Side-chain replacements in a minibinder against a DUF1330 protein

The target was a bacterial DUF1330 domain-containing protein.

Target sequence: MSAYIIADTHITNPQIYDEYKRQVAPLIAKFGGRFLVRGGHHELLEGSLPVQRLVVIEFPSMQVLKDWYHSPEYAPLLAMRQPAATDHLIAVEGC

Starting binder sequence: SHHNRQRAKAIIKALKILIKILKKKLKKAKGKKDKKEIKELESEVLKAEMAKNEIEKNPKKSEPRLSAYEKYLEEAMKKALQ

The predicted pose of the binder on its target:
Amino acid sequence: MSAYIIADTHITNPQIYDEYKRQVAPLIAKFGGRFLVRGGHHELLEGSLPVQRLVVIEFPSMQVLKDWYHSPEYAPLLAMRQPAATDHLIAVEGC
Amino acid sequence: SHHNRQRAKAIIKALKILIKILKKKLKKAKGKKDKKEIKELESEVLKAEMAKNEIEKNPKKSEPRLSAYEKYLEEAMKKALQ
Repeated sequence: MSAYIIADTHITNPQIYDEYKRQVAPLIAKFGGRFLVRGGHHELLEGSLPVQRLVVIEFPSMQVLKDWYHSPEYAPLLAMRQPAATDHLIAVEGC
Repeated sequence: SHHNRQRAKAIIKALKILIKILKKKLKKAKGKKDKKEIKELESEVLKAEMAKNEIEKNPKKSEPRLSAYEKYLEEAMKKALQ
């Protein structure tokens, strides 16, 4: 079944992060992923969930998601993202 | 761990070489005012520089990705030497 990246990102270097965004999108598409949420407006309805920029990416399977995340193509992009943002990132299986 | 430290050092050395090659190409592209090539090369320089910096600053965090970096370097060097 589909698998999902759910990420909360606090951008600390917008210029580098913008380049990351530009480059990662076609790579995610190459692996069959698609953005469902990419920094869209969010509102807290109940409780406490301190998120800043939400990203949700759907992949065809957990295996494909992991193949992307560990790919040689993603490694230098990950190196670009990590110093440009404070990220929390999980992979979760869908229904 | 000793093996991975040696791999990381080799990767950093290769990234320095790749960056030099890419920067020379970027200088030529700027002289030709080839906007598309300039943008592509600026992107490749940034990726290589950030990879090098990340491995230098966070070597243990980078260890699980050394094989991915080696493959990235192999393809990037091949392309840069064309």

All structures here were predicted and every binding outcome was inferred from them; nothing was measured.

The first candidate carried L46F, at a leucine in the binder's helix 2 that rested against target E19 and M80. The replacement was predicted to destabilize the complex. Phenylalanine kept M80 but traded E19 for target I16, and binder K47 stopped leaning on target Q23. The ring probably fitted less well than leucine.

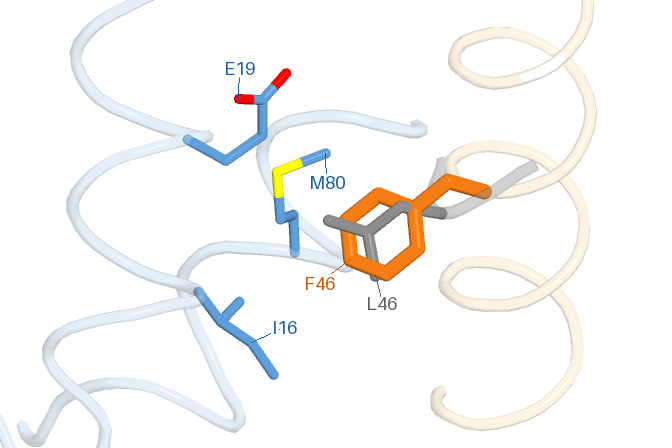
L46F, with the old side chain gray, the new one orange, and target I16, E19 and M80 blue. Each close-up shows one of several predicted models, with close polar atoms joined by dashes; the discussion ignores those that don't recur across predictions.

A68E changed a helix 4 alanine that grazed target H70, S71, P72 and A75. Predicted binding worsened sharply. The binder could no longer be placed reliably, perhaps because this close approach left little room for a carboxylate.

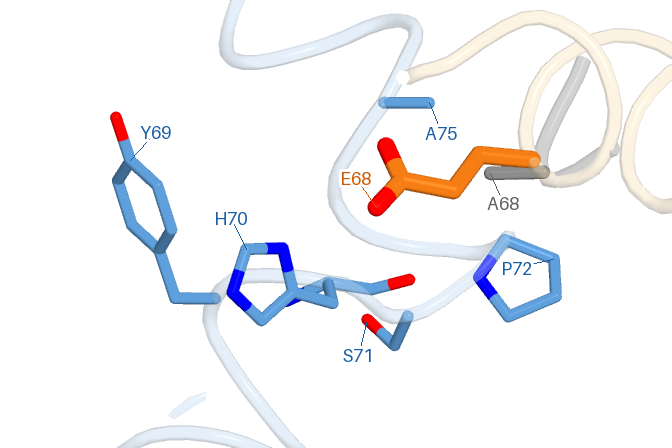
A68E laid onto the earlier pose, near target H70, S71, P72 and A75.

A51S altered a helix 2 alanine in light contact with target A79. Binding-wise, the variant was predicted to be improved, and it became the baseline. Serine brushed target P76 as well as A79, while binder M50 lost target I16. The hydroxyl may have filled a small gap.

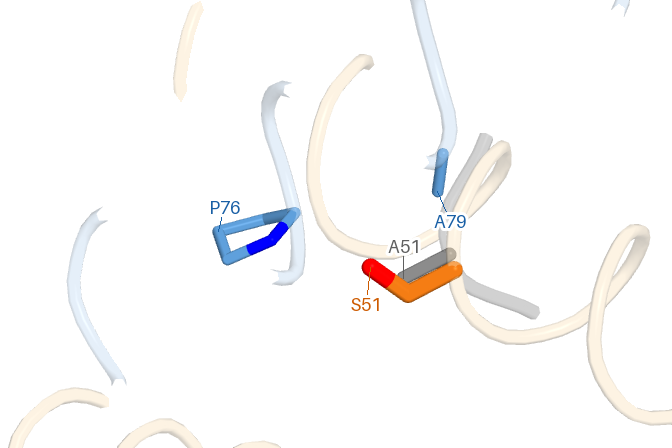
A51S beside target P76 and A79.

M50A shortened a helix 2 methionine lying against target A79, M80 and P83. This destabilized the modelled complex. Alanine no longer reached P83, and binder K47 lost its packing with target Q23, suggesting that methionine's length helped seat the helix.

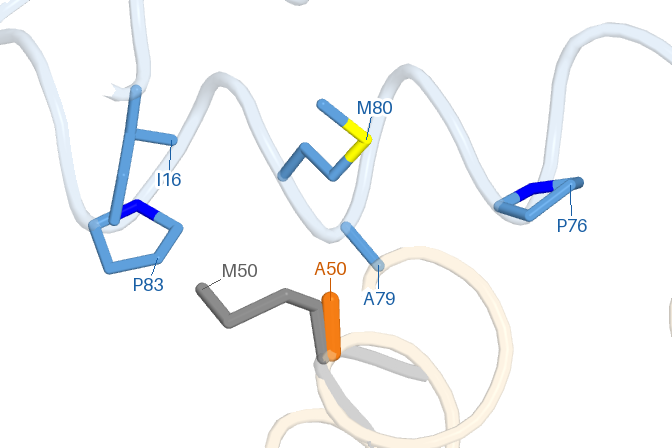
M50A with target A79, M80 and P83.

A68T returned to the alanine that skimmed target H70, S71, P72 and A75. Computed binding became much worse. Threonine pressed against A75 alone, and binder K47 again lost packing with target Q23. Since a neutral residue also fared badly, bulk near the backbone seemed a likelier problem than charge alone.

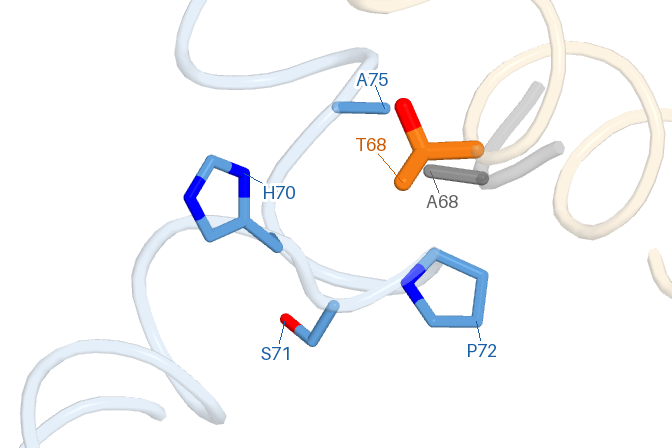
A68T among target H70, S71, P72 and A75.

K39E+S67E replaced a helix 2 lysine near the similarly charged target R22 and a helix 4 serine with no persistent target contact. The variant's predicted binding was improved, and both replacements joined A51S in the baseline. Neither glutamate made a lasting contact. Relief of repulsion from R22 was plausible, but neither replacement was tested alone.

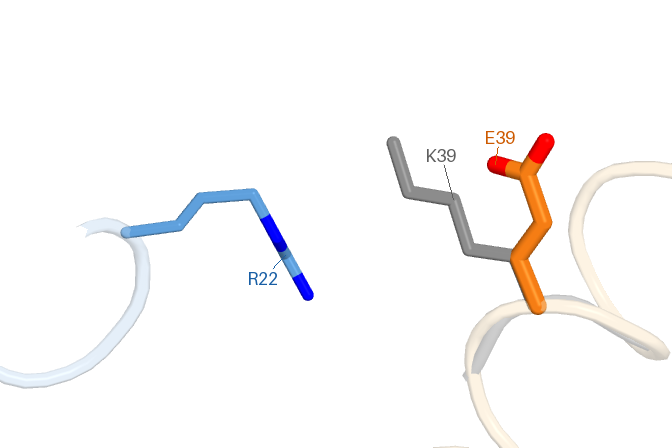
K39E near target R22.

M50W+K71L changed the methionine covering target A79, M80 and P83, and a helix 4 lysine resting on target P72. The pair was predicted to destabilize the complex. Tryptophan exchanged A79 for target I16, leucine kept P72, and binder K47 lost its hydrogen bond to target Q23. The indole may have shifted helix 2, though removing the lysine could also have mattered.

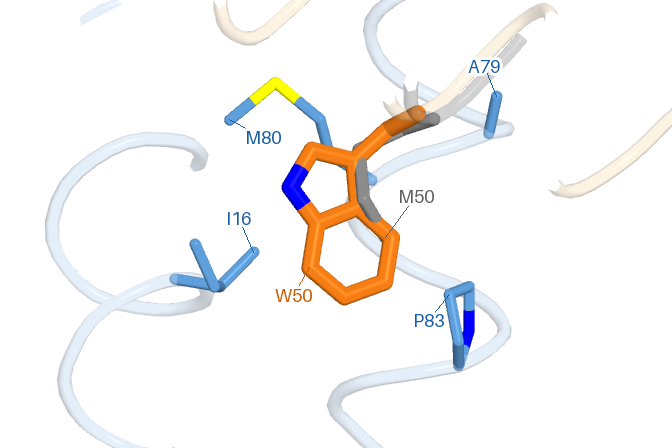
M50W with target I16, A79, M80 and P83.

K47S+E54F altered two helix 2 residues: the lysine hydrogen-bonded to target Q23 and lay along Q23, P76 and L77, while the glutamate touched target A79. Predicted binding held about level, so the baseline stayed. Serine only grazed the target, whereas phenylalanine spread over target L78, A79 and Q82. Binder R65 and Y69 gained hydrogen bonds to the backbone of target Y69 and A75, respectively. Gains and losses may have cancelled.

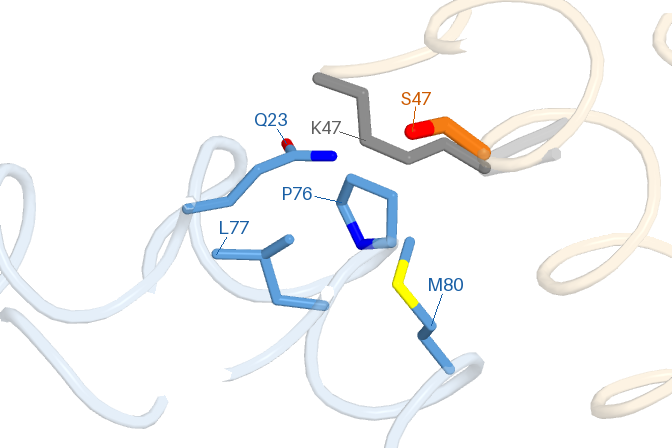
K47S with target Q23, P76, L77 and M80.

M50A was then tried on the newer baseline, where methionine still met target A79, M80 and P83. For binding, the variant was again predicted to be impaired. The P83 contact disappeared, as did the hydrogen bond from binder K47 to target Q23, strengthening the case for a long nonpolar side chain here.

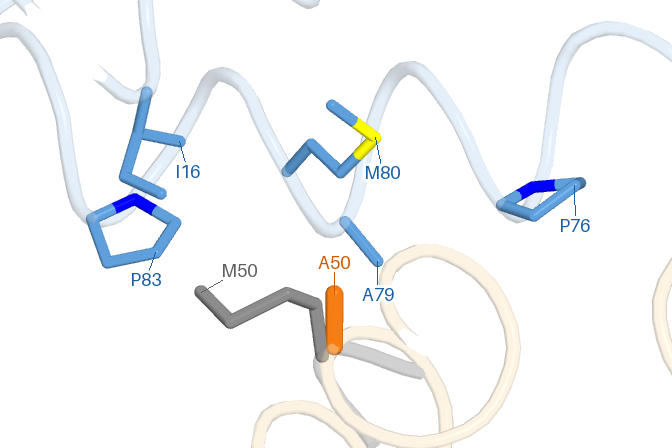
M50A near target I16, P76, A79, M80 and P83.

E54F alone replaced the glutamate beside target A79. It stabilized the predicted complex and entered the baseline. The ring covered target L78, A79 and Q82, a largely nonpolar patch that probably suited it better than a carboxylate. Binder Y69 gained a hydrogen bond to the target A75 backbone, while binder K47 lost its bond to target Q23. By comparison, K47S had apparently offset this benefit in the earlier pair.

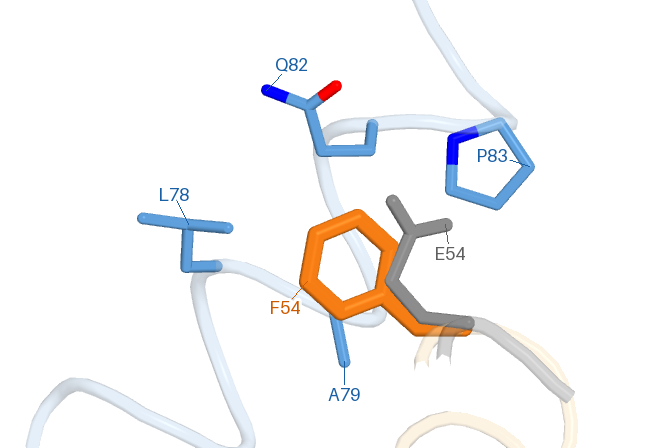
E54F with target L78, A79, Q82 and P83.

A68R+Y72W changed the alanine close to target H70, S71, P72 and A75, and a helix 4 tyrosine lying on target P72 and P76. Modelled binding worsened. Arginine hydrogen-bonded to H70 and lay along H70 to P72, tryptophan kept both prolines, and helix 2 gained contacts with target I16, E19 and Q23. However, binder M50 lost target A79, binder F54 lost target L78, and R65, in a binder loop, lost its hydrogen bond to target Y69. Together, the larger residues may have tilted the binder.

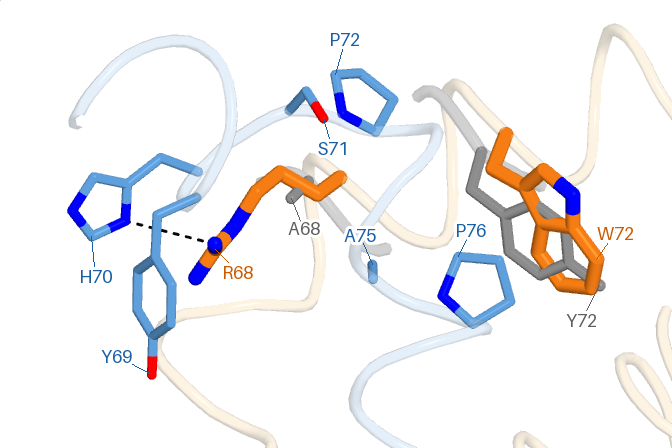
A68R+Y72W with target Y69, H70, S71, P72, A75 and P76.

L46M+S51K replaced the leucine against target E19 and M80 and the serine brushing target P76 and A79. Binding-wise, the prediction was a severely impaired variant. No dependable bound arrangement emerged. Lysine might have crowded the helix, but its effect could not be separated from methionine's.

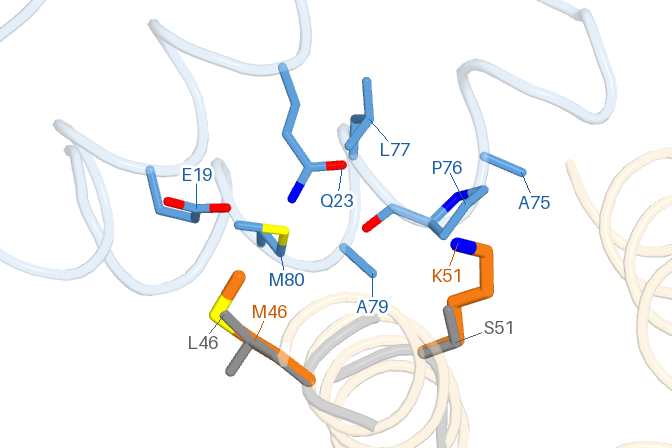
L46M+S51K laid onto the earlier pose, near target E19, P76, A79 and M80.

S43H changed a helix 2 serine hydrogen-bonded to target Q23. The computed complex was destabilized. Histidine bonded to target E19 instead and rested against Q23, an exchange that did not clearly explain the loss.

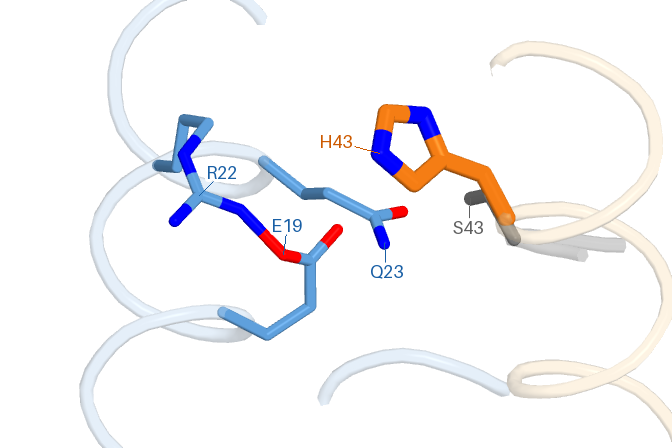
S43H with target E19, R22 and Q23.

S43T+Y72F altered that serine, bonded to target Q23, and the tyrosine over target P72 and P76. Expected binding roughly held, and neither replacement was kept. Threonine touched Q23 without the hydrogen bond, phenylalanine retained both prolines, and binder K47 lost target L77. The tyrosine's ring therefore seemed more important than its hydroxyl.

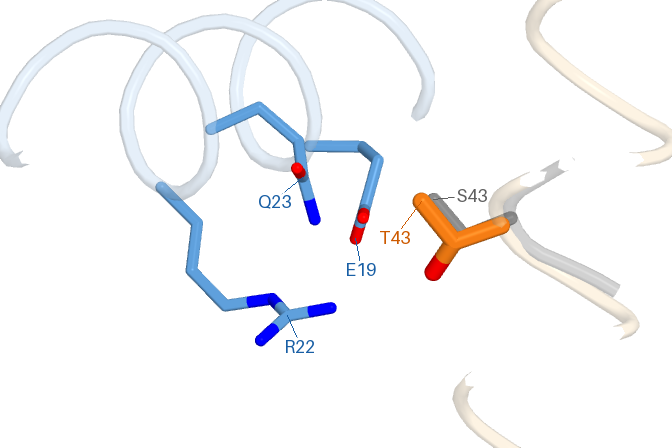
S43T with target E19, R22 and Q23.

S51D replaced the serine lightly touching target P76 and A79. The variant's predicted binding was greatly impaired. Its placement on the target was uncertain, possibly because a gap that admitted a hydroxyl could not hold a larger, charged group with its surrounding water.

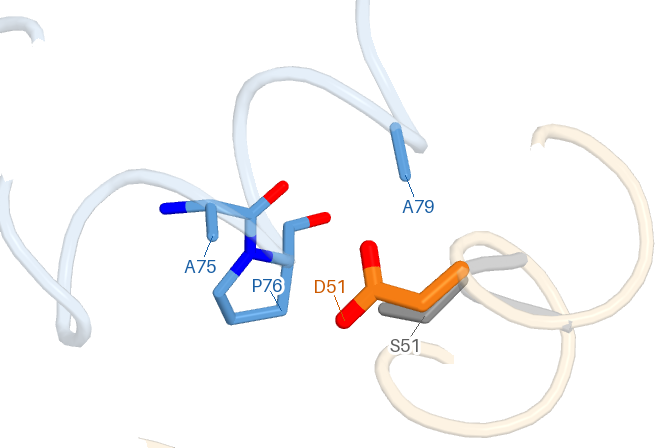
S51D laid onto the earlier pose, near target A75, P76 and A79.

S43M revisited the serine bonded to target Q23. It left the complex's predicted stability about unchanged and was not adopted. Methionine lay against target E19 and Q23, perhaps compensating for the missing hydrogen bond and for binder K47 losing target L77.

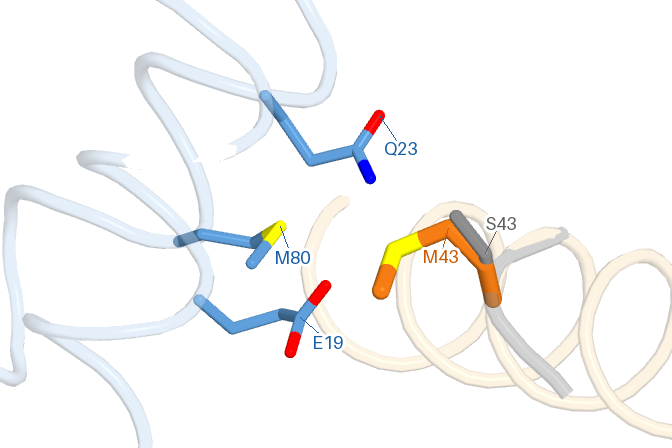
S43M with target E19, Q23 and M80.

The best design carried K39E+A51S+E54F+S67E. Its interface was modelled with confidence, and it was predicted to bind far better than the start.

Final binder sequence: SHHNRQRAKAIIKALKILIKILKKKLKKAKGKKDKKEIEELESEVLKAEMSKNFIEKNPKKSEPRLEAYEKYLEEAMKKALQ

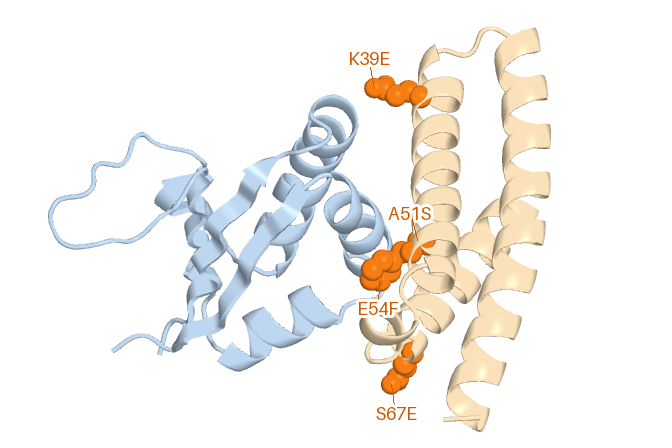
The final complex, with the target pale blue, the binder pale orange and the side chains changed from the start as orange spheres.

Overall, the predictions favored nonpolar coverage of the target from P72 to P83. On helix 2, that meant leucine at 46 against target E19 and M80, lysine's long stem at 47 along target P76 and L77, methionine at 50 reaching target P83, and phenylalanine at 54 over target L78, A79 and Q82. On helix 4, K71 met target P72, and an aromatic ring at 72 covered target P72 and P76. Hydrogen bonds bordered this surface, from binder S43, K61, R65 and Y69 to target Q23, Q82, Y69 and the A75 backbone, respectively, although position 43 also tolerated threonine or methionine.

The predictions also favored small residues at the close approaches, serine at binder 51 and alanine at 68, and the glutamates at 39 and 67 as a pair. They disfavored charge or added bulk at 51 and 68, truncation at 50, phenylalanine at 46 and histidine at 43. Tryptophan at 50 or 72 appeared only in unfavorable pairs, so its own effect remained uncertain.